A minibinder for the hydrogen maturase F tetramerization domain-containing protein

The target is the hydrogen maturase F tetramerization domain-containing protein from a Thermoanaerobacterales bacterium.

Target sequence: MVITDSQVFKKVNEIIPEDIPLTSFSILMSRYKGDLGMLVEGARAIDHLEPGDKVLISEACTHHALKNDIAREKIPAWLSARAGGPLEIKVASGGDFPDDLSSYKLIVHCGSCMINSRQFMSRLYKAKAAGVPITNFGTAIAHLNGILERVTEMLL

Starting binder sequence: QRIRLIYVDEERGLRVYVVEDDDEDLLVMVFKNPNGQYVVFIFPYDEDDEDEPEYYIRKARFVFRLLQ

Computed backbone of the complex, before any changes:
Amino acid sequence: MVITDSQVFKKVNEIIPEDIPLTSFSILMSRYKGDLGMLVEGARAIDHLEPGDKVLISEACTHHALKNDIAREKIPAWLSARAGGPLEIKVASGGDFPDDLSSYKLIVHCGSCMINSRQFMSRLYKAKAAGVPITNFGTAIAHLNGILERVTEMLL
Amino acid sequence: QRIRLIYVDEERGLRVYVVEDDDEDLLVMVFKNPNGQYVVFIFPYDEDDEDEPEYYIRKARFVFRLLQ
Repeated sequence: MVITDSQVFKKVNEIIPEDIPLTSFSILMSRYKGDLGMLVEGARAIDHLEPGDKVLISEACTHHALKNDIAREKIPAWLSARAGGPLEIKVASGGDFPDDLSSYKLIVHCGSCMINSRQFMSRLYKAKAAGVPITNFGTAIAHLNGILERVTEMLL
Repeated sequence: QRIRLIYVDEERGLRVYVVEDDDEDLLVMVFKNPNGQYVVFIFPYDEDDEDEPEYYIRKARFVFRLLQ
């Protein structure tokens, strides 16, 4: 069994034979401390994004600018490419998660769910109540790389 | 591609490698359980972050215990 960081999913999927179970740390933890089924369905909503759609990206920390900022650079670029044009991307940091979710077509939450599981679950229920698809970074990245089934099948 | 062994904990059956590649370096952790089965963790490696391997080793040990 191979457990990887979602940032390297593409490379790891290329080198690990298909008969070897592959998943990520964040997807595995979502099985125990989240709702992996909801996150998988939320990731599939990426296929229905269109140019101009509003997407919320929720990141855990406001004080870190990473060299390869996955929330502010990589995920927005990948989602926009998949949609076929620019999206209206809003980034919420820390406690800035909006009260009104109704205008969003998708919510992508950062993968800090191990430590902040109560807050994460509250946000999942809020998105569900609003009828807005929600996923996390790891599950979204898996879907964008075409490996969502591979890395979630053994956990569902 | 080059493979370097950087840490061994024989008591816990853990070996940690750096796999160097032109595109991307990987931190690879191989746990062997008592049944002779392997659980492998793969993370990005940044040689400029001296604390990164220890952080990931702790994270991997937590998950490995969870899977026992």

Every structure and binding outcome described here is computed, and none has been measured in an experiment.

The first design makes the replacements E24W, L26D and I42N in the binder, and predicted binding is reduced. W24 takes over the contacts that L26 made with target V8 and K11, while D26 forms a salt bridge to that lysine. In the binder's fourth strand, N42 keeps its backbone hydrogen bonds but trades nonpolar contact with target V2 and V12 for packing and a further hydrogen bond at target T4. The new polar contacts may not repay that loss. The starting binder remains the incumbent, the best design so far and the base for further replacements.

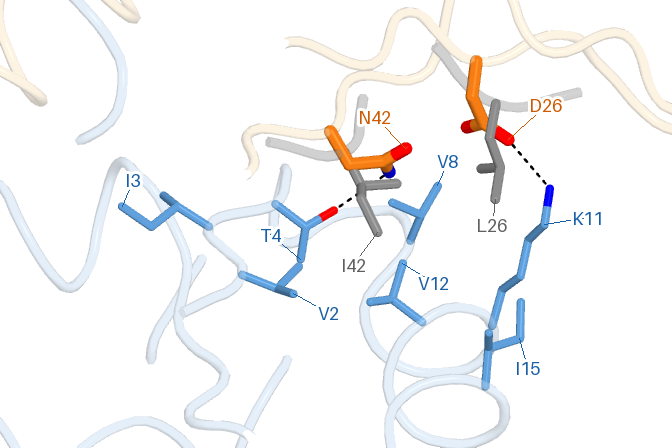
I42N and L26D near target V2, T4, V8, K11 and V12, with old side chains gray, new ones orange and target residues blue. Here and below, any dashes link polar atoms that lie close in one sampled model; the discussion ignores those that don't recur across predictions.

With V40A, F41N and I42M, all in the fourth strand, predicted binding is greatly reduced, and the binder cannot be placed reliably on the target. In the incumbent, this stretch pairs backbone to backbone with target M1, I3 and D5. Valine and isoleucine favor an extended strand, so losing both may loosen the pairing, while asparagine is a poor partner for target I3.

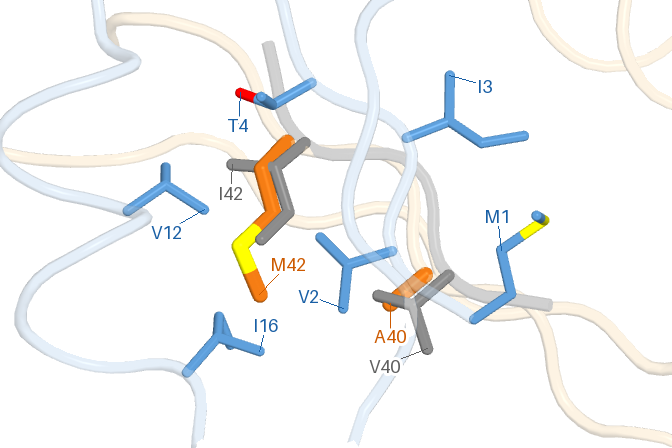
I42M and V40A beside target M1, V2, I3 and V12.

The next design combines F41Y and F43L in the strand with Y56L in the helix. Predicted binding is sharply reduced, and no dependable complex emerges. The original F41 rests against target I3, whereas F43 and Y56 only graze target D5. A hydroxyl at position 41 could be costly to bury, though its effect cannot be separated from the other two changes.

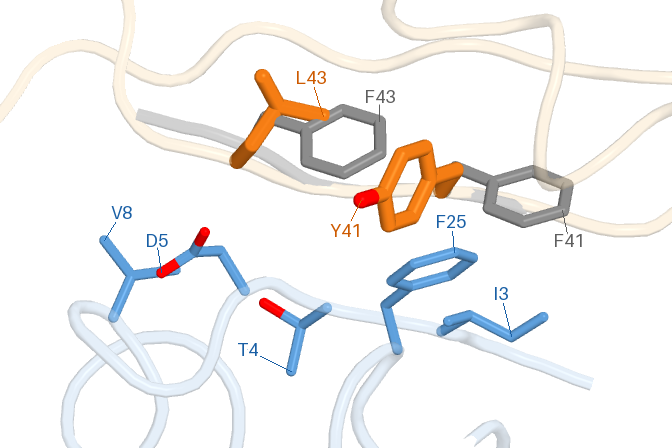
F41Y and F43L with target I3, D5 and F25.

L67R, alone at the end of the helix, leaves predicted binding greatly reduced. L67 lies against target L28, and with arginine there the binding geometry becomes uncertain. The likely cause is a charged group entering a nonpolar contact, where it would shed water without finding a partner.

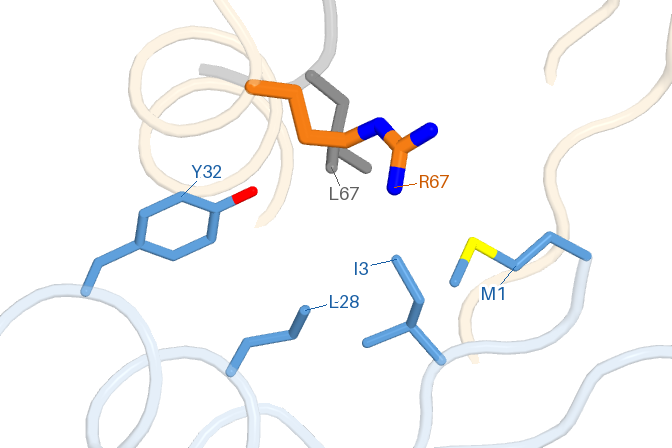
L67R near target I3, L28 and Y32.

For D21E, Y38L and F41D together, predicted binding is again greatly reduced, with no trustworthy arrangement of the two chains. In the incumbent, loop residue D21 forms a salt bridge with target K11, and Y38 bonds through its backbone to target M1. Glutamate and leucine could in principle preserve those roles, so suspicion falls on the aspartate next to hydrophobic target I3.

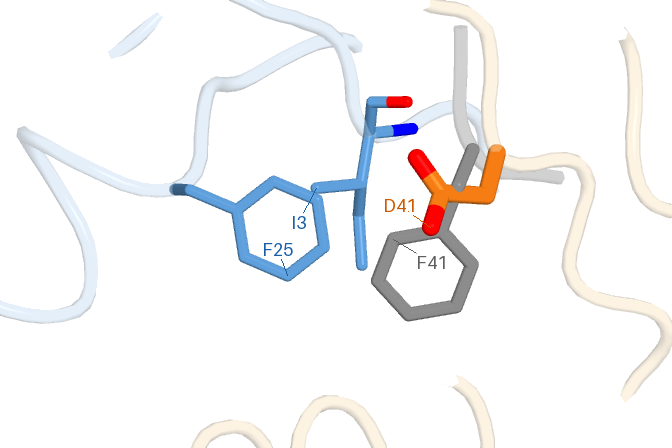
F41D with target I3 and F25.

The strand replacement V39I leaves predicted binding essentially unchanged. Both side chains only brush target M1 and I3, so the extra carbon appears to find little to touch. The incumbent keeps V39.

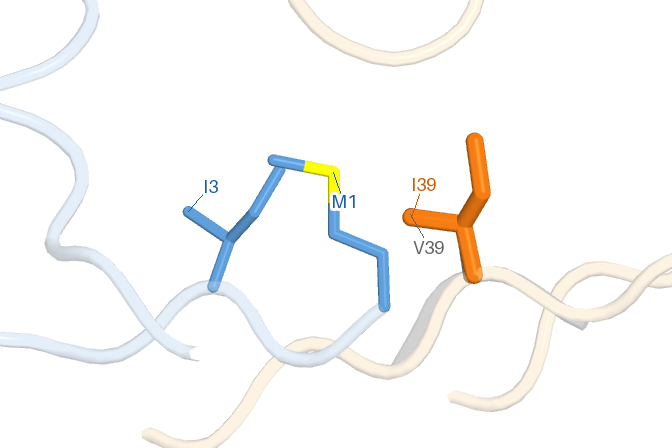
V39I beside target M1 and I3.

When E24D in a loop joins V63I and L67F in the helix, predicted binding is strongly reduced. D24 loses the backbone hydrogen bond to target K11. I63 reaches beyond target F25 to L28 and M29, and F67 still meets target L28. The larger side chains may crowd the helix against the target, but the contacts alone do not explain so large a decline.

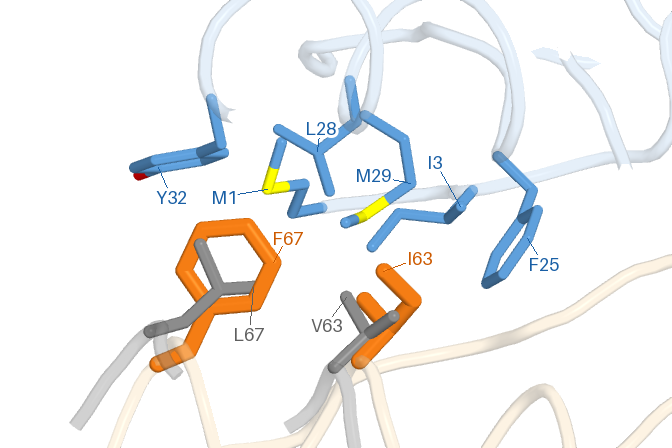
V63I and L67F facing target F25, L28 and M29.

F41L is a single replacement in the strand, and predicted binding is improved. Leucine touches target I3 as phenylalanine did, and the differences appear elsewhere. Binder F43 gains contact with target D5 and F25, and binder F62 also reaches F25, while binder L26 leaves target V8 and K11. A smaller side chain that is still hydrophobic plausibly lets its neighbors settle closer. This design becomes the incumbent.

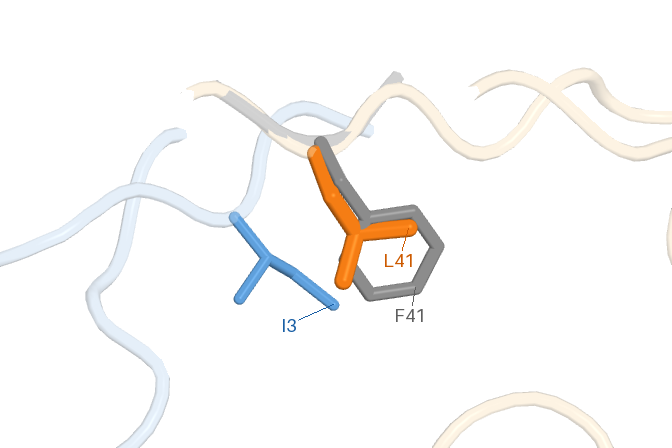
F41L next to target I3.

Adding I42A, D49Y and F62L gives greatly reduced predicted binding. A42 retains the strand's backbone hydrogen bonds but no longer reaches target V2 and V12. In the helix, L62 gives up the contacts of F62 with target F25 and M29, and in the loop, Y49 loses a marginal approach to target H64. Smaller hydrophobic side chains in both strand and helix probably cost more than scattered new contacts elsewhere recover.

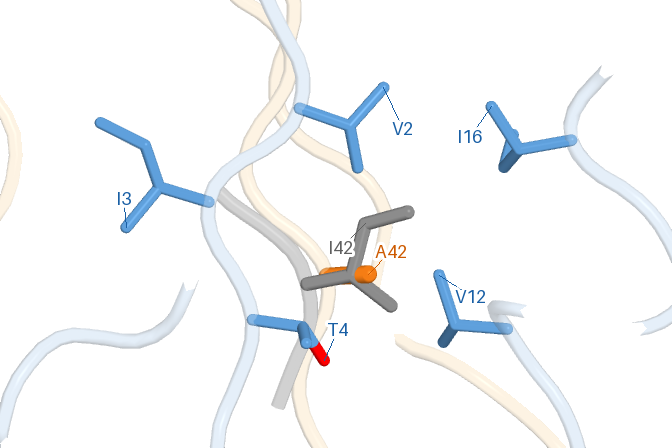
I42A with target V2, T4 and V12.

With L26Y, V40I and Y56L, predicted binding is improved. In the third strand, where L26 had no lasting contact, Y26 lies along target K11 and hydrogen bonds to it. Tyrosine suits lysine, offering a ring to its carbon chain and a hydroxyl to its polar groups. I40 keeps the backbone pairing with target M1 and I3, L56 drops a faint contact with target D5, and binder I42 loses touch with target V12. Y26 is an attractive explanation, although it is not tested alone. All three replacements pass into the new incumbent, alongside L41.

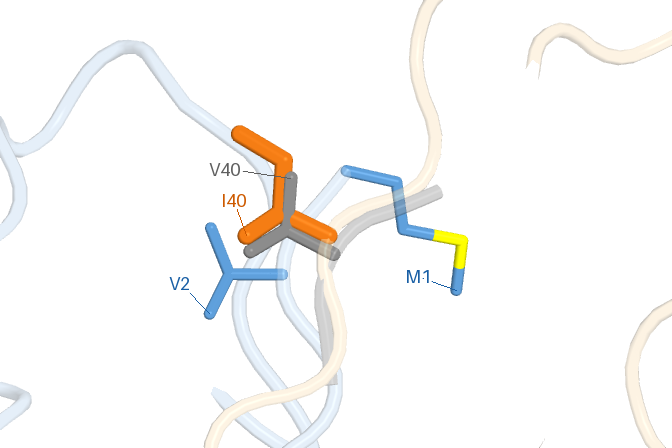
V40I beside target M1 and V2.

The helix next receives D51E, K59M and V63A. Predicted binding is greatly reduced, and the binder finds no reliable position. D51 has no consistent target partner in the incumbent, but K59 leans on target F25 and V63 nestles among target I3, F25 and L28. Alanine may leave that hydrophobic patch underfilled, with the other replacements possibly contributing.

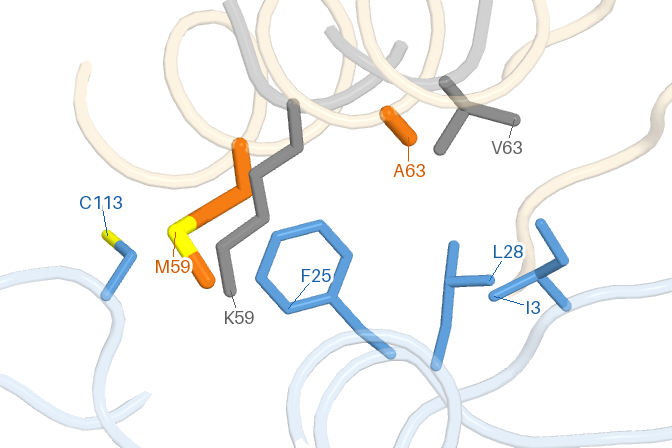
V63A and K59M near target I3, F25 and L28.

L41F restores the original strand residue, and predicted binding is reduced. Contact with target I3 persists, but binder F43 withdraws from target T4 and D5, and Y26 loses its hydrogen bond to target K11. Regained contacts with target V12 and L28 evidently do not compensate. Leucine is thus preferred in two backgrounds, apparently for the way it lets other residues sit.

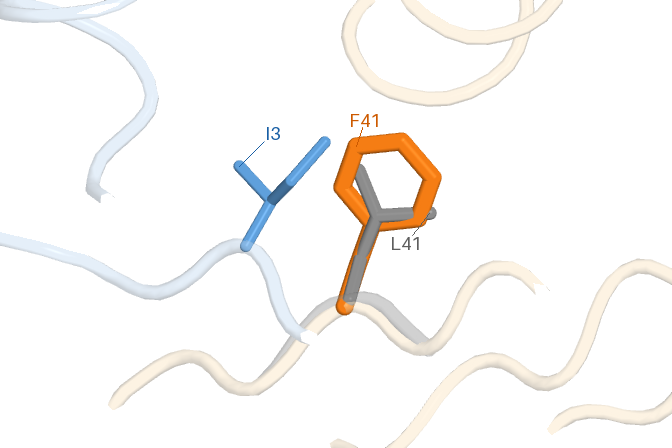
L41F next to target I3.

A design carrying D49T, K59Q and V63F shows sharply reduced predicted binding and no well-defined complex. Loop residue D49 only skims target H64 in the incumbent, so the two helix positions, both in contact with target F25, are the likelier causes. An aromatic ring may be too large for the space that V63 occupies.

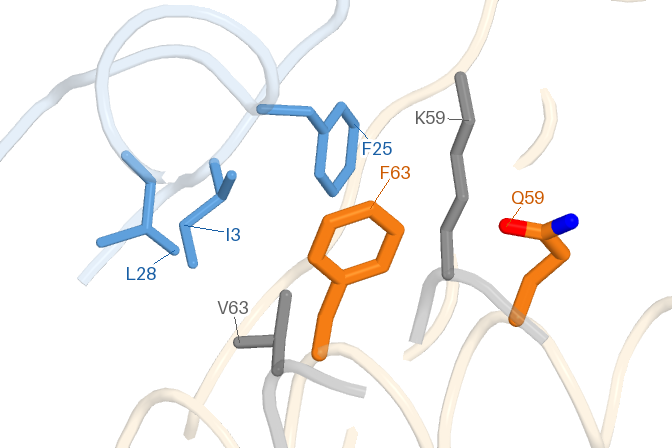
V63F and K59Q with target I3, F25 and L28.

With K59M alone, predicted binding is reduced. Methionine still meets target F25, but binder V63 loses contact with target I3. Lysine offers both a carbon chain and a positive charge to an aromatic ring, and that combination may seat the helix better. The decline is smaller than when D51E and V63A accompany this replacement.

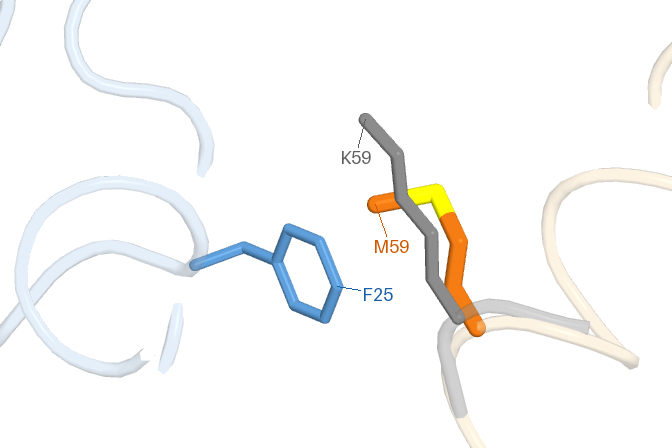
K59M beside target F25.

V63F on its own leaves predicted binding greatly reduced. The fit of valine among target I3, F25 and L28 gives way to a complex that cannot be modelled with confidence. This replacement is therefore sufficient for a large loss without D49T or K59Q, most likely because the ring is too bulky.

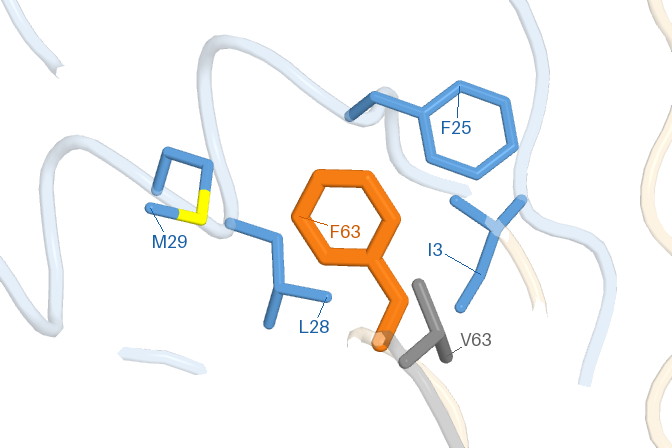
V63F among target I3, F25, L28 and M29.

Combining V39I, K59M and V63A also gives strongly reduced predicted binding, with the binder's placement unresolved. V39I was neutral in the starting binder, and K59M alone costs less than this. By inference V63A adds much of the damage, its methyl group being too small to span target I3, F25 and L28.

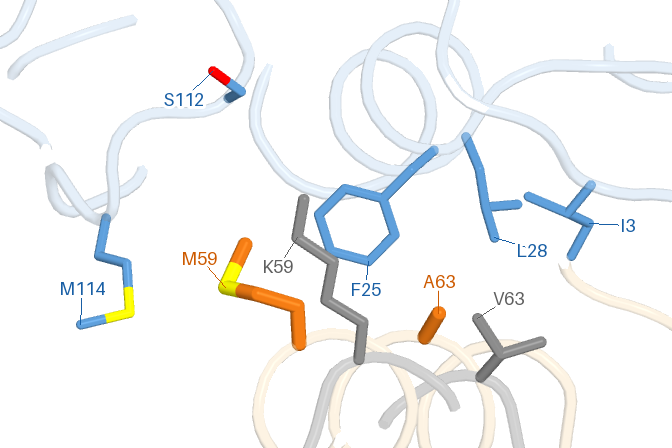
V63A and K59M with target I3, F25, L28 and M114.

After the loop replacement E50P, predicted binding is about the same. Neither glutamate nor proline engages the target consistently, and the loop seems to tolerate both the lost charge and the stiffer backbone. The incumbent retains E50.

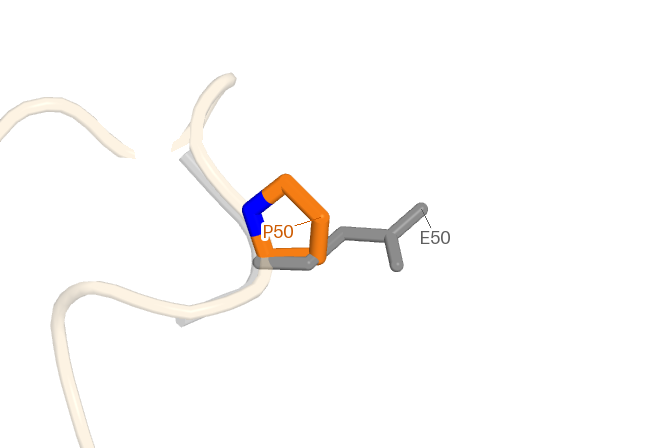
E50P, with no target residue near enough to be drawn.

With D21I, E24P and L41K, predicted binding is greatly reduced, and no credible bound arrangement is found. Isoleucine cannot maintain the salt bridge from D21 to target K11, and lysine brings a charge to where L41 meets target I3. Either could be responsible. E24 has no stable target contact in the incumbent, though proline might reshape its loop.

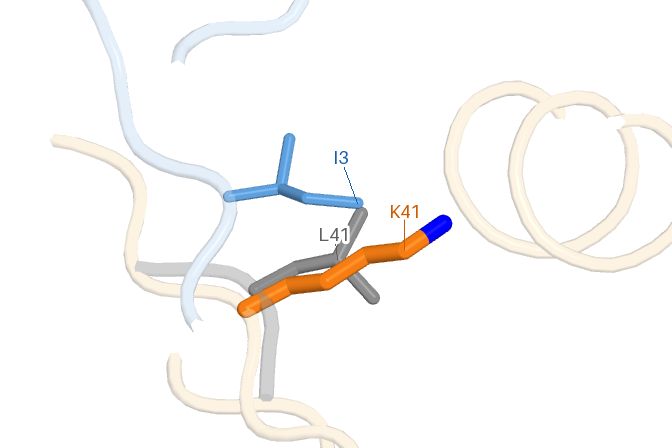
L41K next to target I3.

The best design overall is the incumbent carrying L26Y, V40I, F41L and Y56L. Its predicted binding is greatly improved over the start, and its interface is modelled with confidence.

Final binder sequence: QRIRLIYVDEERGLRVYVVEDDDEDYLVMVFKNPNGQYVILIFPYDEDDEDEPEYLIRKARFVFRLLQ

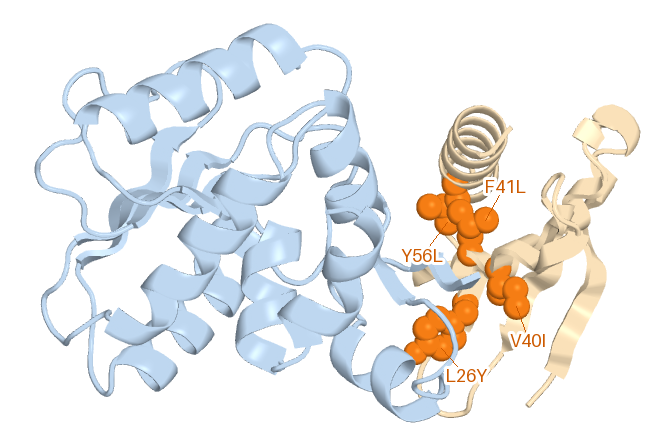
The whole final complex, with the target pale blue, the binder pale orange and the side chains that differ from the start as orange spheres.

The predictions favor a binder that presents both a strand and a helix to this target. Binder Y38, I40 and I42 pair through their backbones with target M1, I3 and D5, and nonpolar side chains reinforce the pairing: L41 against target I3, I42 against target V2, F43 against target T4, D5 and F25, and P44 against target D5 and V8. Position 41 does better with leucine than with phenylalanine. Every design with a polar or charged group there, or without isoleucine at 42, has reduced predicted binding, although each carries other replacements too.

On the helix, the predictions favor K59, F62, V63 and L66 covering the target surface formed by F25, L28, M29, Y32 and K33, with binder Y55 against target H63 and H64. Size appears to matter as much as hydrophobicity. Valine is the best residue tried at 63, lysine is preferred to methionine at 59, and leucine is best retained at 67. Target K11 is served by a salt bridge from binder D21 and by the ring and hydrogen bond of binder Y26. The changes to avoid are charge at 41 or 67, aromatic bulk at 63, and probably smaller side chains at 42, 62 and 63.